Side-chain swaps in a minibinder against a CENP-V/GFA domain-containing protein

The target was a CENP-V/GFA domain-containing protein, modelled with this sequence: MIKGRCECGAVAFEVENVRDTVTVCHCSQCRRTSGHLWASTHAPFDQLTFLNDEGLRWYASSDHAKRGFCTHCGSSLFYRMNDEAGIGIAAGCLDDTSTLHISKHIFVADKGDYYPLPDDAEIIENS

The starting binder had this sequence: QIPRELRSLKEQKAVLVREYEALAPRYRGRDGALRKEAFDLYYDAYDAGDNDAYDAFLDLVRRNQ

Predicted structure:
Amino acid sequence: MIKGRCECGAVAFEVENVRDTVTVCHCSQCRRTSGHLWASTHAPFDQLTFLNDEGLRWYASSDHAKRGFCTHCGSSLFYRMNDEAGIGIAAGCLDDTSTLHISKHIFVADKGDYYPLPDDAEIIENS
Amino acid sequence: QIPRELRSLKEQKAVLVREYEALAPRYRGRDGALRKEAFDLYYDAYDAGDNDAYDAFLDLVRRNQ
């Protein structure tokens, strides 16, 4: 069980069976919502429990996916496709990340120009 | 049952979600390792279209029927 929260605490949760892998997304939407890139792990949605959801709001980011963020502090916390059994969780919002490692970079063809091409994991140009 | 090689990617994703959600209530007590393995295979198949993960996930489901 790992705890996570937005910066201000208006969104707080516990999650079990979090994957050990982190995916880093370089697409323009991830860059705009986070201010750089968006690094996430995944867990079963039925194993995420909200301790506080007062600040939680969902933004329908496409016809098939939504993003969860905090309305108070702006933290970009979640990504979920409408038909999936899991949920993407920002790795940076988890209290204990000691078991996590970056396993791949996706949408690298769309990465920002101000930082170098990553070389620490598998590179996927498009999804 | 239609074999994997004859299903569209959309149909494969629907199978994965259905089988994962049916499997989850069948975990018993100290099955945390099984539940993590099942989700890891499910996610690799769902997200990346990994055919080996798809086949391994369905095999895991059959073993736990």
């Amino acid at each position: 069980m790992i705890k996570g929260r937005c910066e201000c605490g208006a969104v707080a949760f516990e999650v079990e069976n979090v994957r050990d892998t982190v995916t880093v997304c370089h697409c323009s939407q991830c860059r705009r919502t986070s201010g750089h890139l968006w690094a996430s792990t995944h867990a079963p949605f039925d194993q995420l429990t909200f301790l506080n959801d007062e600040g939680l709001r969902w933004y329908a980011s496409s016809d098939h996916a939504k993003r969860g963020f905090c309305t108070h502090c702006g933290s970009s916390l979640f990504y979920r496709m409408n038909d999936e059994a899991g949920i993407g969780i920002a790795a940076g919002c988890l209290d204990d990340t000691s078991t996590l490692h970056i396993s791949k970079h996706i949408f690298v063809a769309d990465k920002g120009d101000y930082y170098p091409l990553p070389d620490d994991a598998e590179i996927i140009e498009n999804s | 049952q239609i074999p994997r090689e004859l299903r569209s990617l959309k149909e494969q994703k629907a199978v994965l979600v259905r089988e994962y959600e049916a499997l989850a209530p069948r975990y018993r007590g100290r099955d945390g390792a099984l539940r993590k393995e099942a989700f890891d295979l499910y996610y690799d198949a769902y997200d990346a279209g990994d055919n080996d993960a798809y086949d391994a996930f369905l095999d895991l489901v059959r073993r736990n029927q």

All structures and effects on binding were computed predictions, and none was measured.

The first candidate made R7L, K36R and D47K in the starting binder, the initial incumbent. R7 had no steady target contact, while on helix 2, K36 hydrogen-bonded to the target's V18 backbone and paired with its D20, and D47 paired with its K104. Taken as a whole, this variant was predicted to bind far less tightly. It had no reliable pose, so disruption of those salt bridges was only a possible cause.

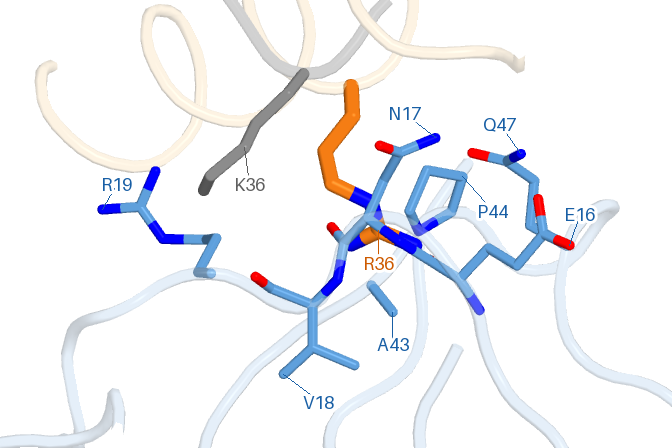
K36R overlaid on the incumbent's pose, with the old side chain gray, the new one orange and target residues, including N17, V18 and R19, blue. Throughout, dashed lines are the polar contacts of just the one model drawn; the text follows the consensus of the predictions, so the two can differ.

The next candidate combined K36F with F39W. K36 had reached target V18 and D20, and F39, midway along helix 2, lay against target R19, H42, A43, P44 and G86. Applied to the incumbent, the pair strongly disfavored predicted binding. No dependable complex emerged; lost charge or added bulk could have been responsible.

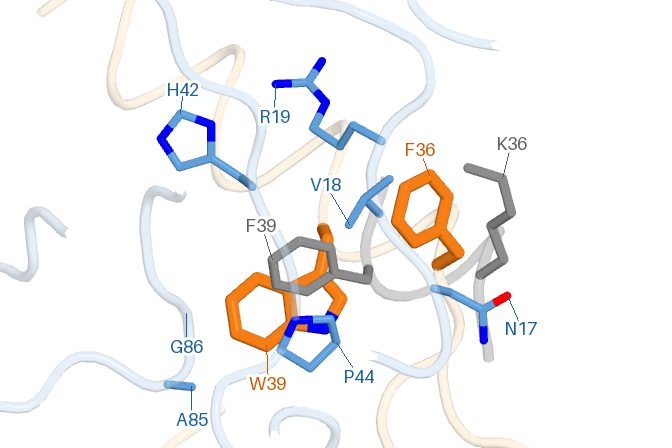
F39W and K36F near target V18, R19, H42 and P44.

K36R and F39L changed the same interface positions, alongside Y54F on helix 3, where the tyrosine had no lasting target contact. For these swaps, the computed verdict was strongly unfavorable. The binder could not be placed with confidence, perhaps because leucine covered the target less well than a flat ring.

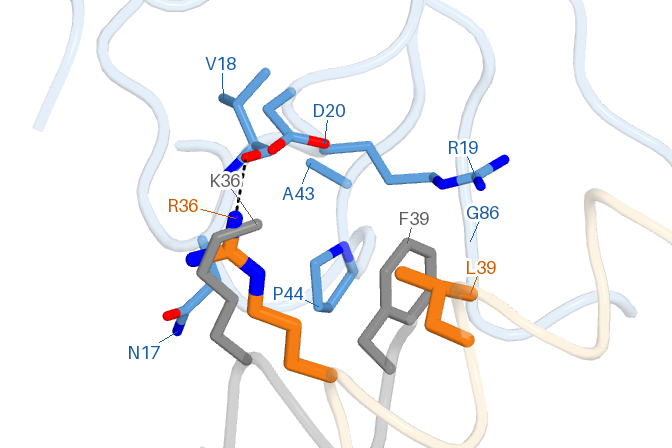
F39L and K36R near target V18, R19, D20 and P44.

Y20L, F39Y and Y46L altered three aromatics. Besides the packing of F39, Y20 on helix 1 rested on target A85, and Y46 on helix 2 met target D83 and E84. When these swaps entered the incumbent, modelled binding was greatly weakened. The pose was too uncertain to single out a cause.

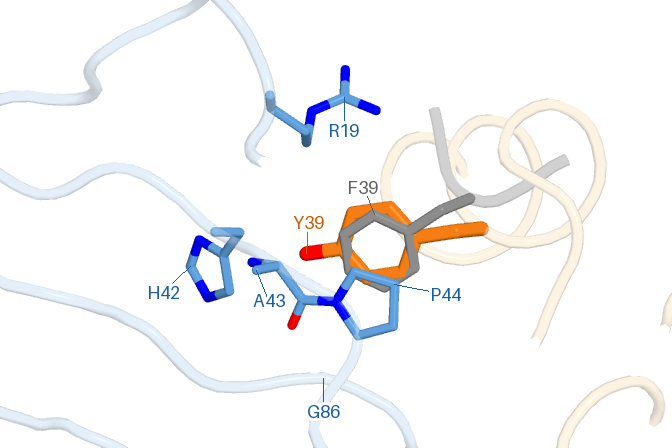
F39Y among target R19, H42, A43, P44 and G86.

Another candidate carried Y20R, A24G and Y43V. Y20 had covered target A85, A24 grazed target D46, and Y43 lay against target R19 and H42, hydrogen-bonding to the latter. In predicted binding, the variant was severely impaired. No convincing pose remained, possibly because two rings were lost or because glycine loosened helix 1.

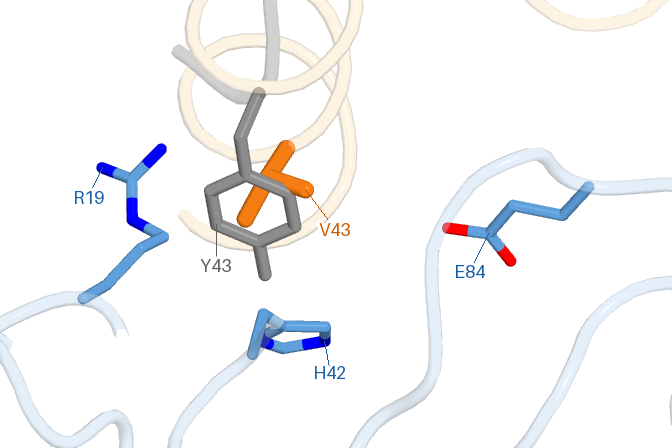
Y43V beside target R19, H42 and E84.

K36E and D47E replaced the partners of target D20 and K104, respectively. Taken together, they gave a variant expected to bind less tightly than the incumbent. E36 only brushed target N17, and E47 scarcely met target K104. Charge reversal probably broke the first salt bridge, while the second apparently depended on side-chain length as well as charge.

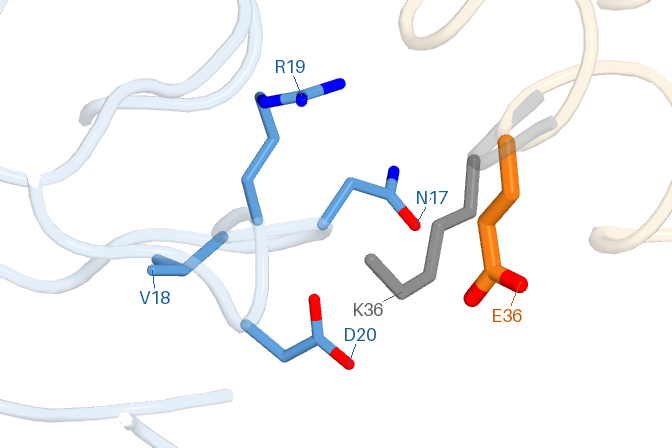
K36E beside target N17, V18, R19 and D20.

Y20Q and Y42G removed tyrosines that leaned on target A85 from helices 1 and 2, with Y42 also hydrogen-bonding to its backbone. Applied to the incumbent, they heavily disfavored computed binding. The placement was unresolved, but uncovering the alanine and putting glycine in a helix were both plausible costs.

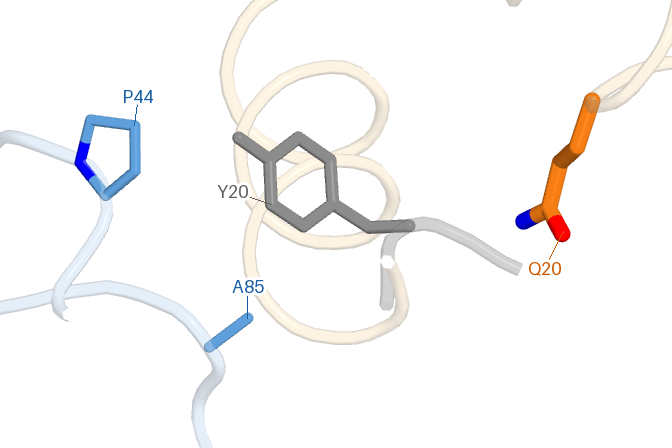
Y20Q overlaid on the incumbent's pose, near target P44 and A85.

F39V and Y43W shrank one ring position and enlarged the other, a helical turn apart, where both had contacted target R19 and H42. For this pair, the predicted verdict was strongly unfavorable. No trustworthy pose resulted, suggesting that extra bulk at one site could not replace bulk lost at the other.

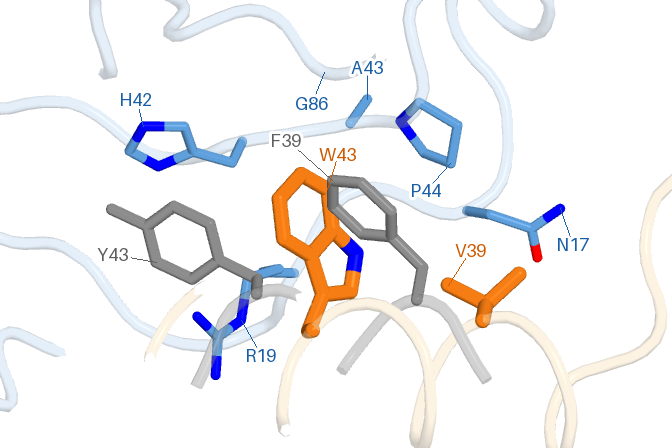
Y43W and F39V near target R19, H42, A43 and P44.

E21F was paired with D40Q. E21 on helix 1 had skimmed target A85, whereas D40 on helix 2 held target R19 through a salt bridge and a backbone hydrogen bond. When both were introduced, predicted binding fell sharply. The geometry was unsettled, although removing a charge beside the arginine was a likely contributor.

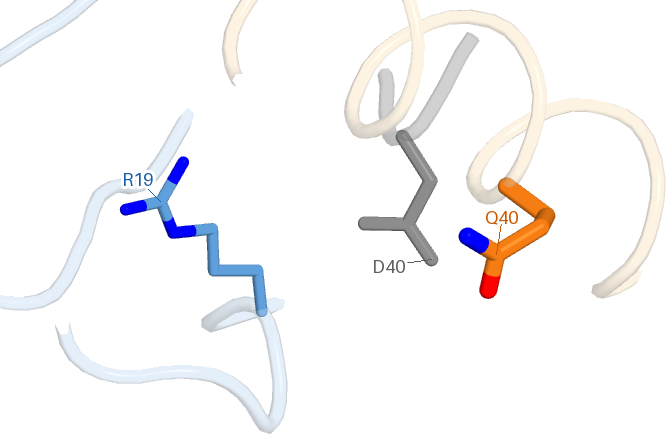
D40Q beside target R19.

E21K and D40Y replaced the same acids, next to target A85 and R19. In modelled binding, this candidate was badly impaired. It also lacked a credible pose, and tyrosine, like glutamine, could not have supplied the salt bridge.

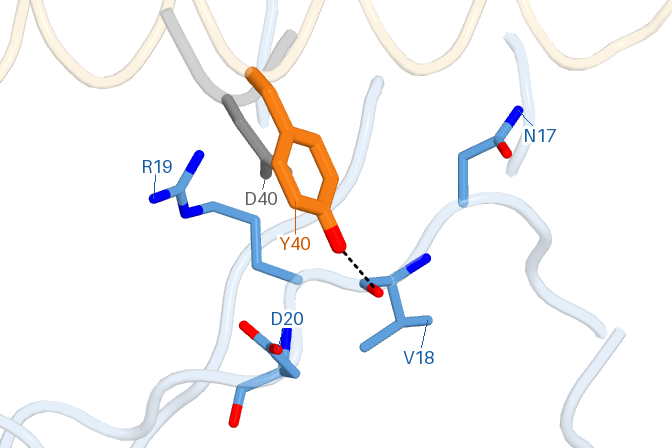
D40Y near target N17, V18, R19 and D20.

E21Y and Y42W changed the glancing contact of E21 and the packing and hydrogen bond of Y42, all at target A85. Taken as a whole, the variant was predicted to bind less tightly. Y21 found no steady partner, and W42 kept the packing without the bond, while binder Y46 came off target E84. Tryptophan may have been unable to reproduce the tyrosine's bonding geometry.

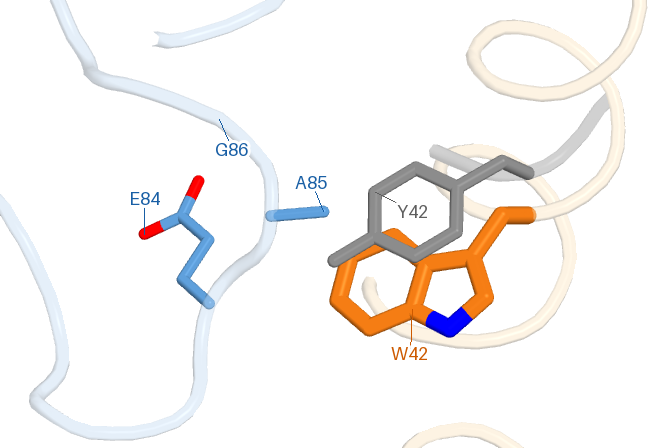
Y42W beside target E84, A85 and G86.

D47F and A48D lay late in helix 2, where D47 had paired with target K104 and A48 just reached it. Applied to the incumbent, they favored predicted binding, and both were carried forward. F47 settled against target H42, M81 and E84, while D48 took over the salt bridge. Binder V17 and Y42 gained contacts with target E84, and binder R28 paired with target D46, though Y43 lost its hydrogen bond to target H42. Moving the acid along probably freed position 47 for nonpolar packing, but neither swap was tested alone.

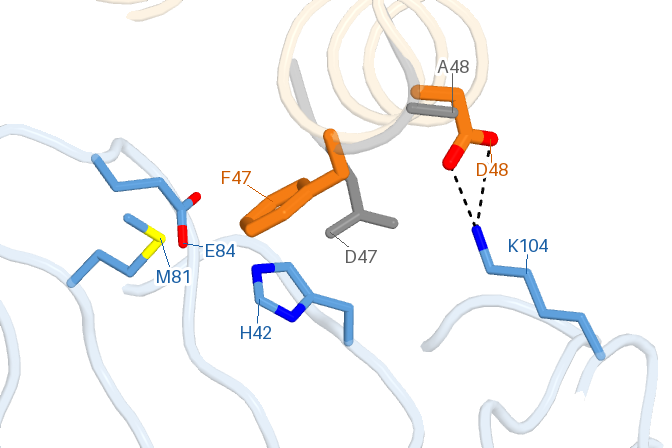
D47F and A48D with target H42, M81, E84 and K104.

In the new incumbent, R28M replaced the loop arginine paired with target D46, and F39L replaced the ring by target H42 and P44. For these swaps, the computed verdict was strongly unfavorable. As with the earlier candidate containing L39, no reliable pose appeared, though the missing salt bridge may also have mattered.

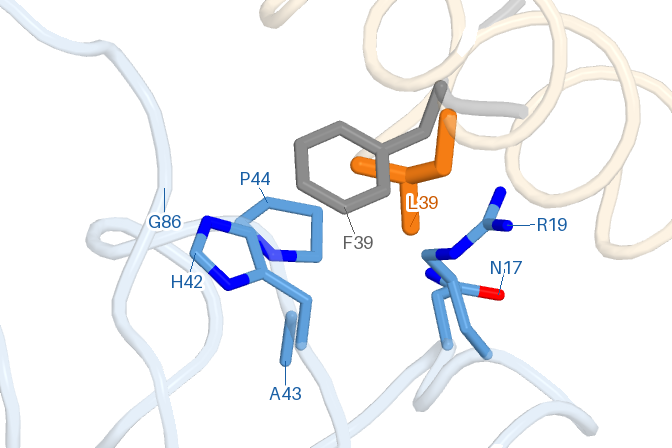
F39L overlaid on the incumbent's pose, among target R19, H42, P44 and G86.

V17H and D44E changed a helix 1 valine resting on target E84 and a helix 2 aspartate paired with target R19. When they were introduced, modelled binding weakened. H17 lay against target D83 and hydrogen-bonded to its backbone, a bond that binder Y46 gave up for another to the same residue. Binder Y42 lost its bond to target E84, and E44 hardly touched target R19, suggesting that the longer acid fitted poorly.

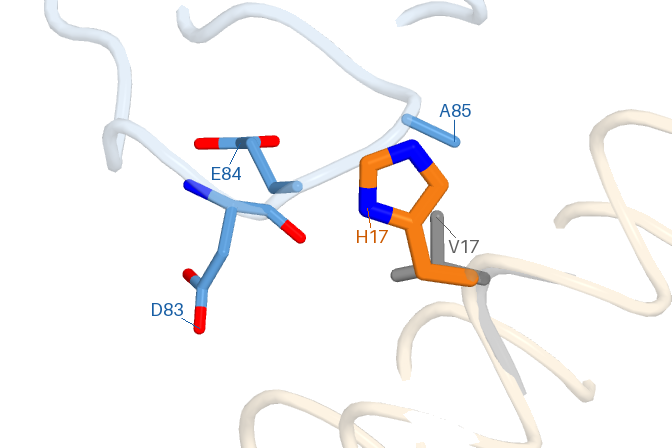
V17H beside target D83, E84 and A85.

V17A trimmed the contact with target E84, and F39Y added a hydroxyl to the ring by target H42. In predicted binding, the variant was impaired. A17 only grazed target D83 and A85, while Y39 kept its packing and hydrogen-bonded to target H42 and the A43 backbone. Binder E21 settled onto target A85, but binder R28, Y42 and Y46 lost polar contacts, and the losses seemingly outweighed the gains.

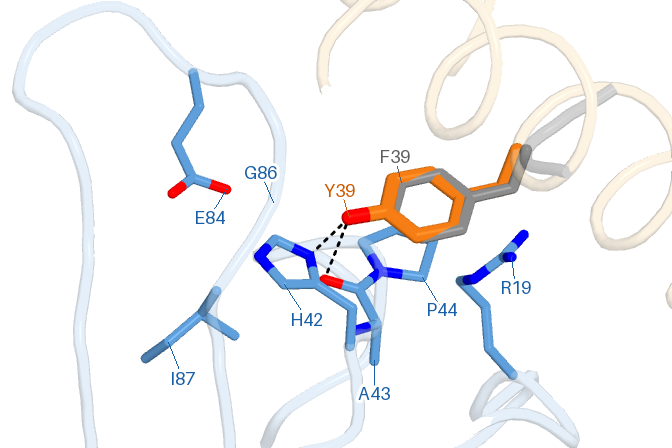
F39Y among target R19, H42, A43, P44 and G86.

E21Q, D40N and F47D altered the light touch on target A85, a salt bridge to target R19 and the packing around target M81. Taken together, they were expected to loosen binding. Q21 had no steady contact, N40 held target R19 by hydrogen bonds alone, and D47 paired with target K104. Binder R35 paired with target E16 and Y43 regained its bond to target H42, but the contacts gained earlier by V17, R28 and Y42 vanished. The new polar contacts probably could not repay the lost ring and charge.

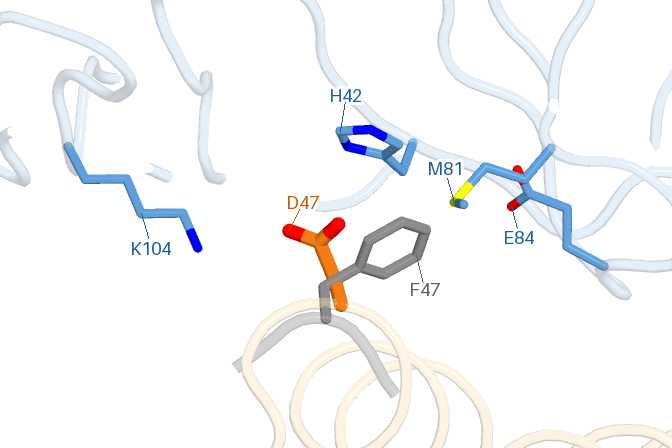
F47D with target H42, M81, E84 and K104.

F39L, D40Q and Y46K ran along helix 2, replacing the ring by target P44, an acid paired with target R19 and the tyrosine at target D83 and E84. Applied to the incumbent, they strongly disfavored predicted binding. No clear pose was available to separate their effects, although F39L and D40Q had each accompanied large losses before.

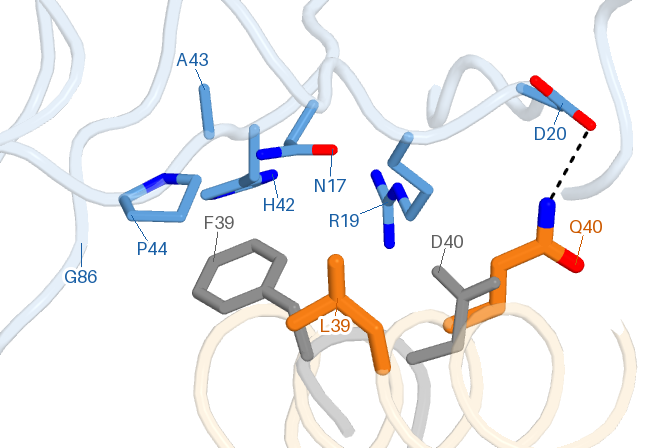
F39L and D40Q near target R19, D20, H42 and P44.

P25A, G32A and Y46F came together. P25 on helix 1 had no steady contact, G32 on helix 2 brushed target N17, and Y46 bonded to the target's D83 backbone while resting on its E84. For this candidate, the computed verdict was favorable, and it became the incumbent. The alanines added no contacts, F46 kept only the packing, and binder Y42 lost its bond to target E84. The contacts did not explain the gain; alanine may have steadied the helices relative to proline and glycine.

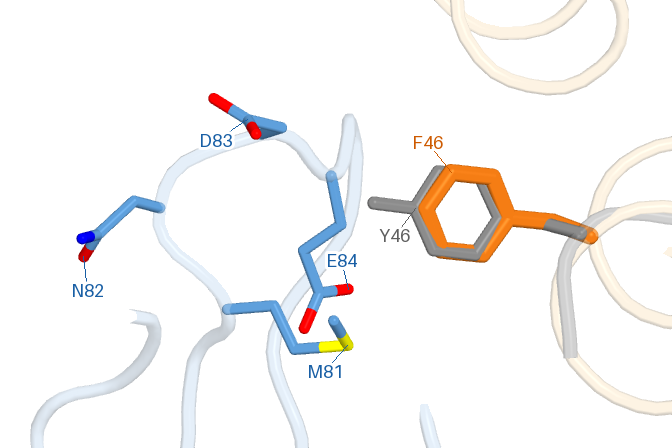
Y46F beside target M81, N82, D83 and E84.

The best design overall carried P25A, G32A, Y46F, D47F and A48D, and was predicted to bind far better than the start: QIPRELRSLKEQKAVLVREYEALAARYRGRDAALRKEAFDLYYDAFFDGDNDAYDAFLDLVRRNQ

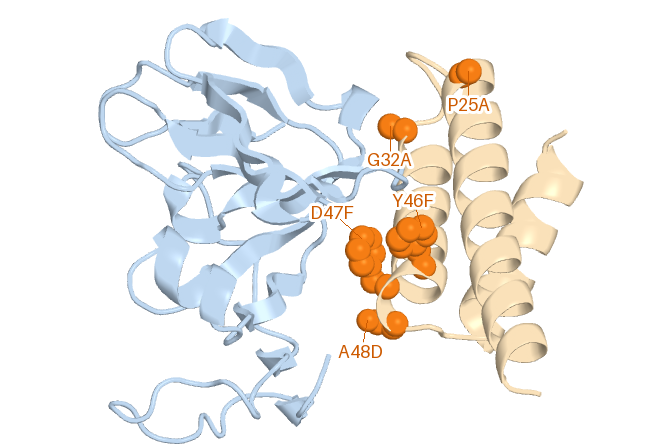
The final complex, with the target pale blue, the binder pale orange and side chains that differ from the start as orange spheres.

The predictions favored a helix 2 bearing aromatic rings and short acids. Binder F39 filled the patch formed by target R19, H42, A43, P44 and G86, with Y43 alongside. Y42 packed against target A85 and bonded to its backbone, F46 rested on target E84 without needing a hydroxyl, and F47 covered target H42, M81 and E84. From helix 1, V17 added packing against target E84, and Y20 against target P44 and A85. Aspartates at binder positions 40 and 44 paired with target R19, and one at 48 with target K104, while alanines at 25 and 32 possibly supported the fold.

The predictions disfavored candidates that replaced binder F39, neutralized D40, lengthened the interface aspartates, or exchanged Y20, Y42 or Y43. Those that changed K36 also fared poorly, although it was not among the final design's steady contacts. Because every candidate combined swaps, these preferences were best supported where they recurred, above all for phenylalanine at 39 and aspartate at 40.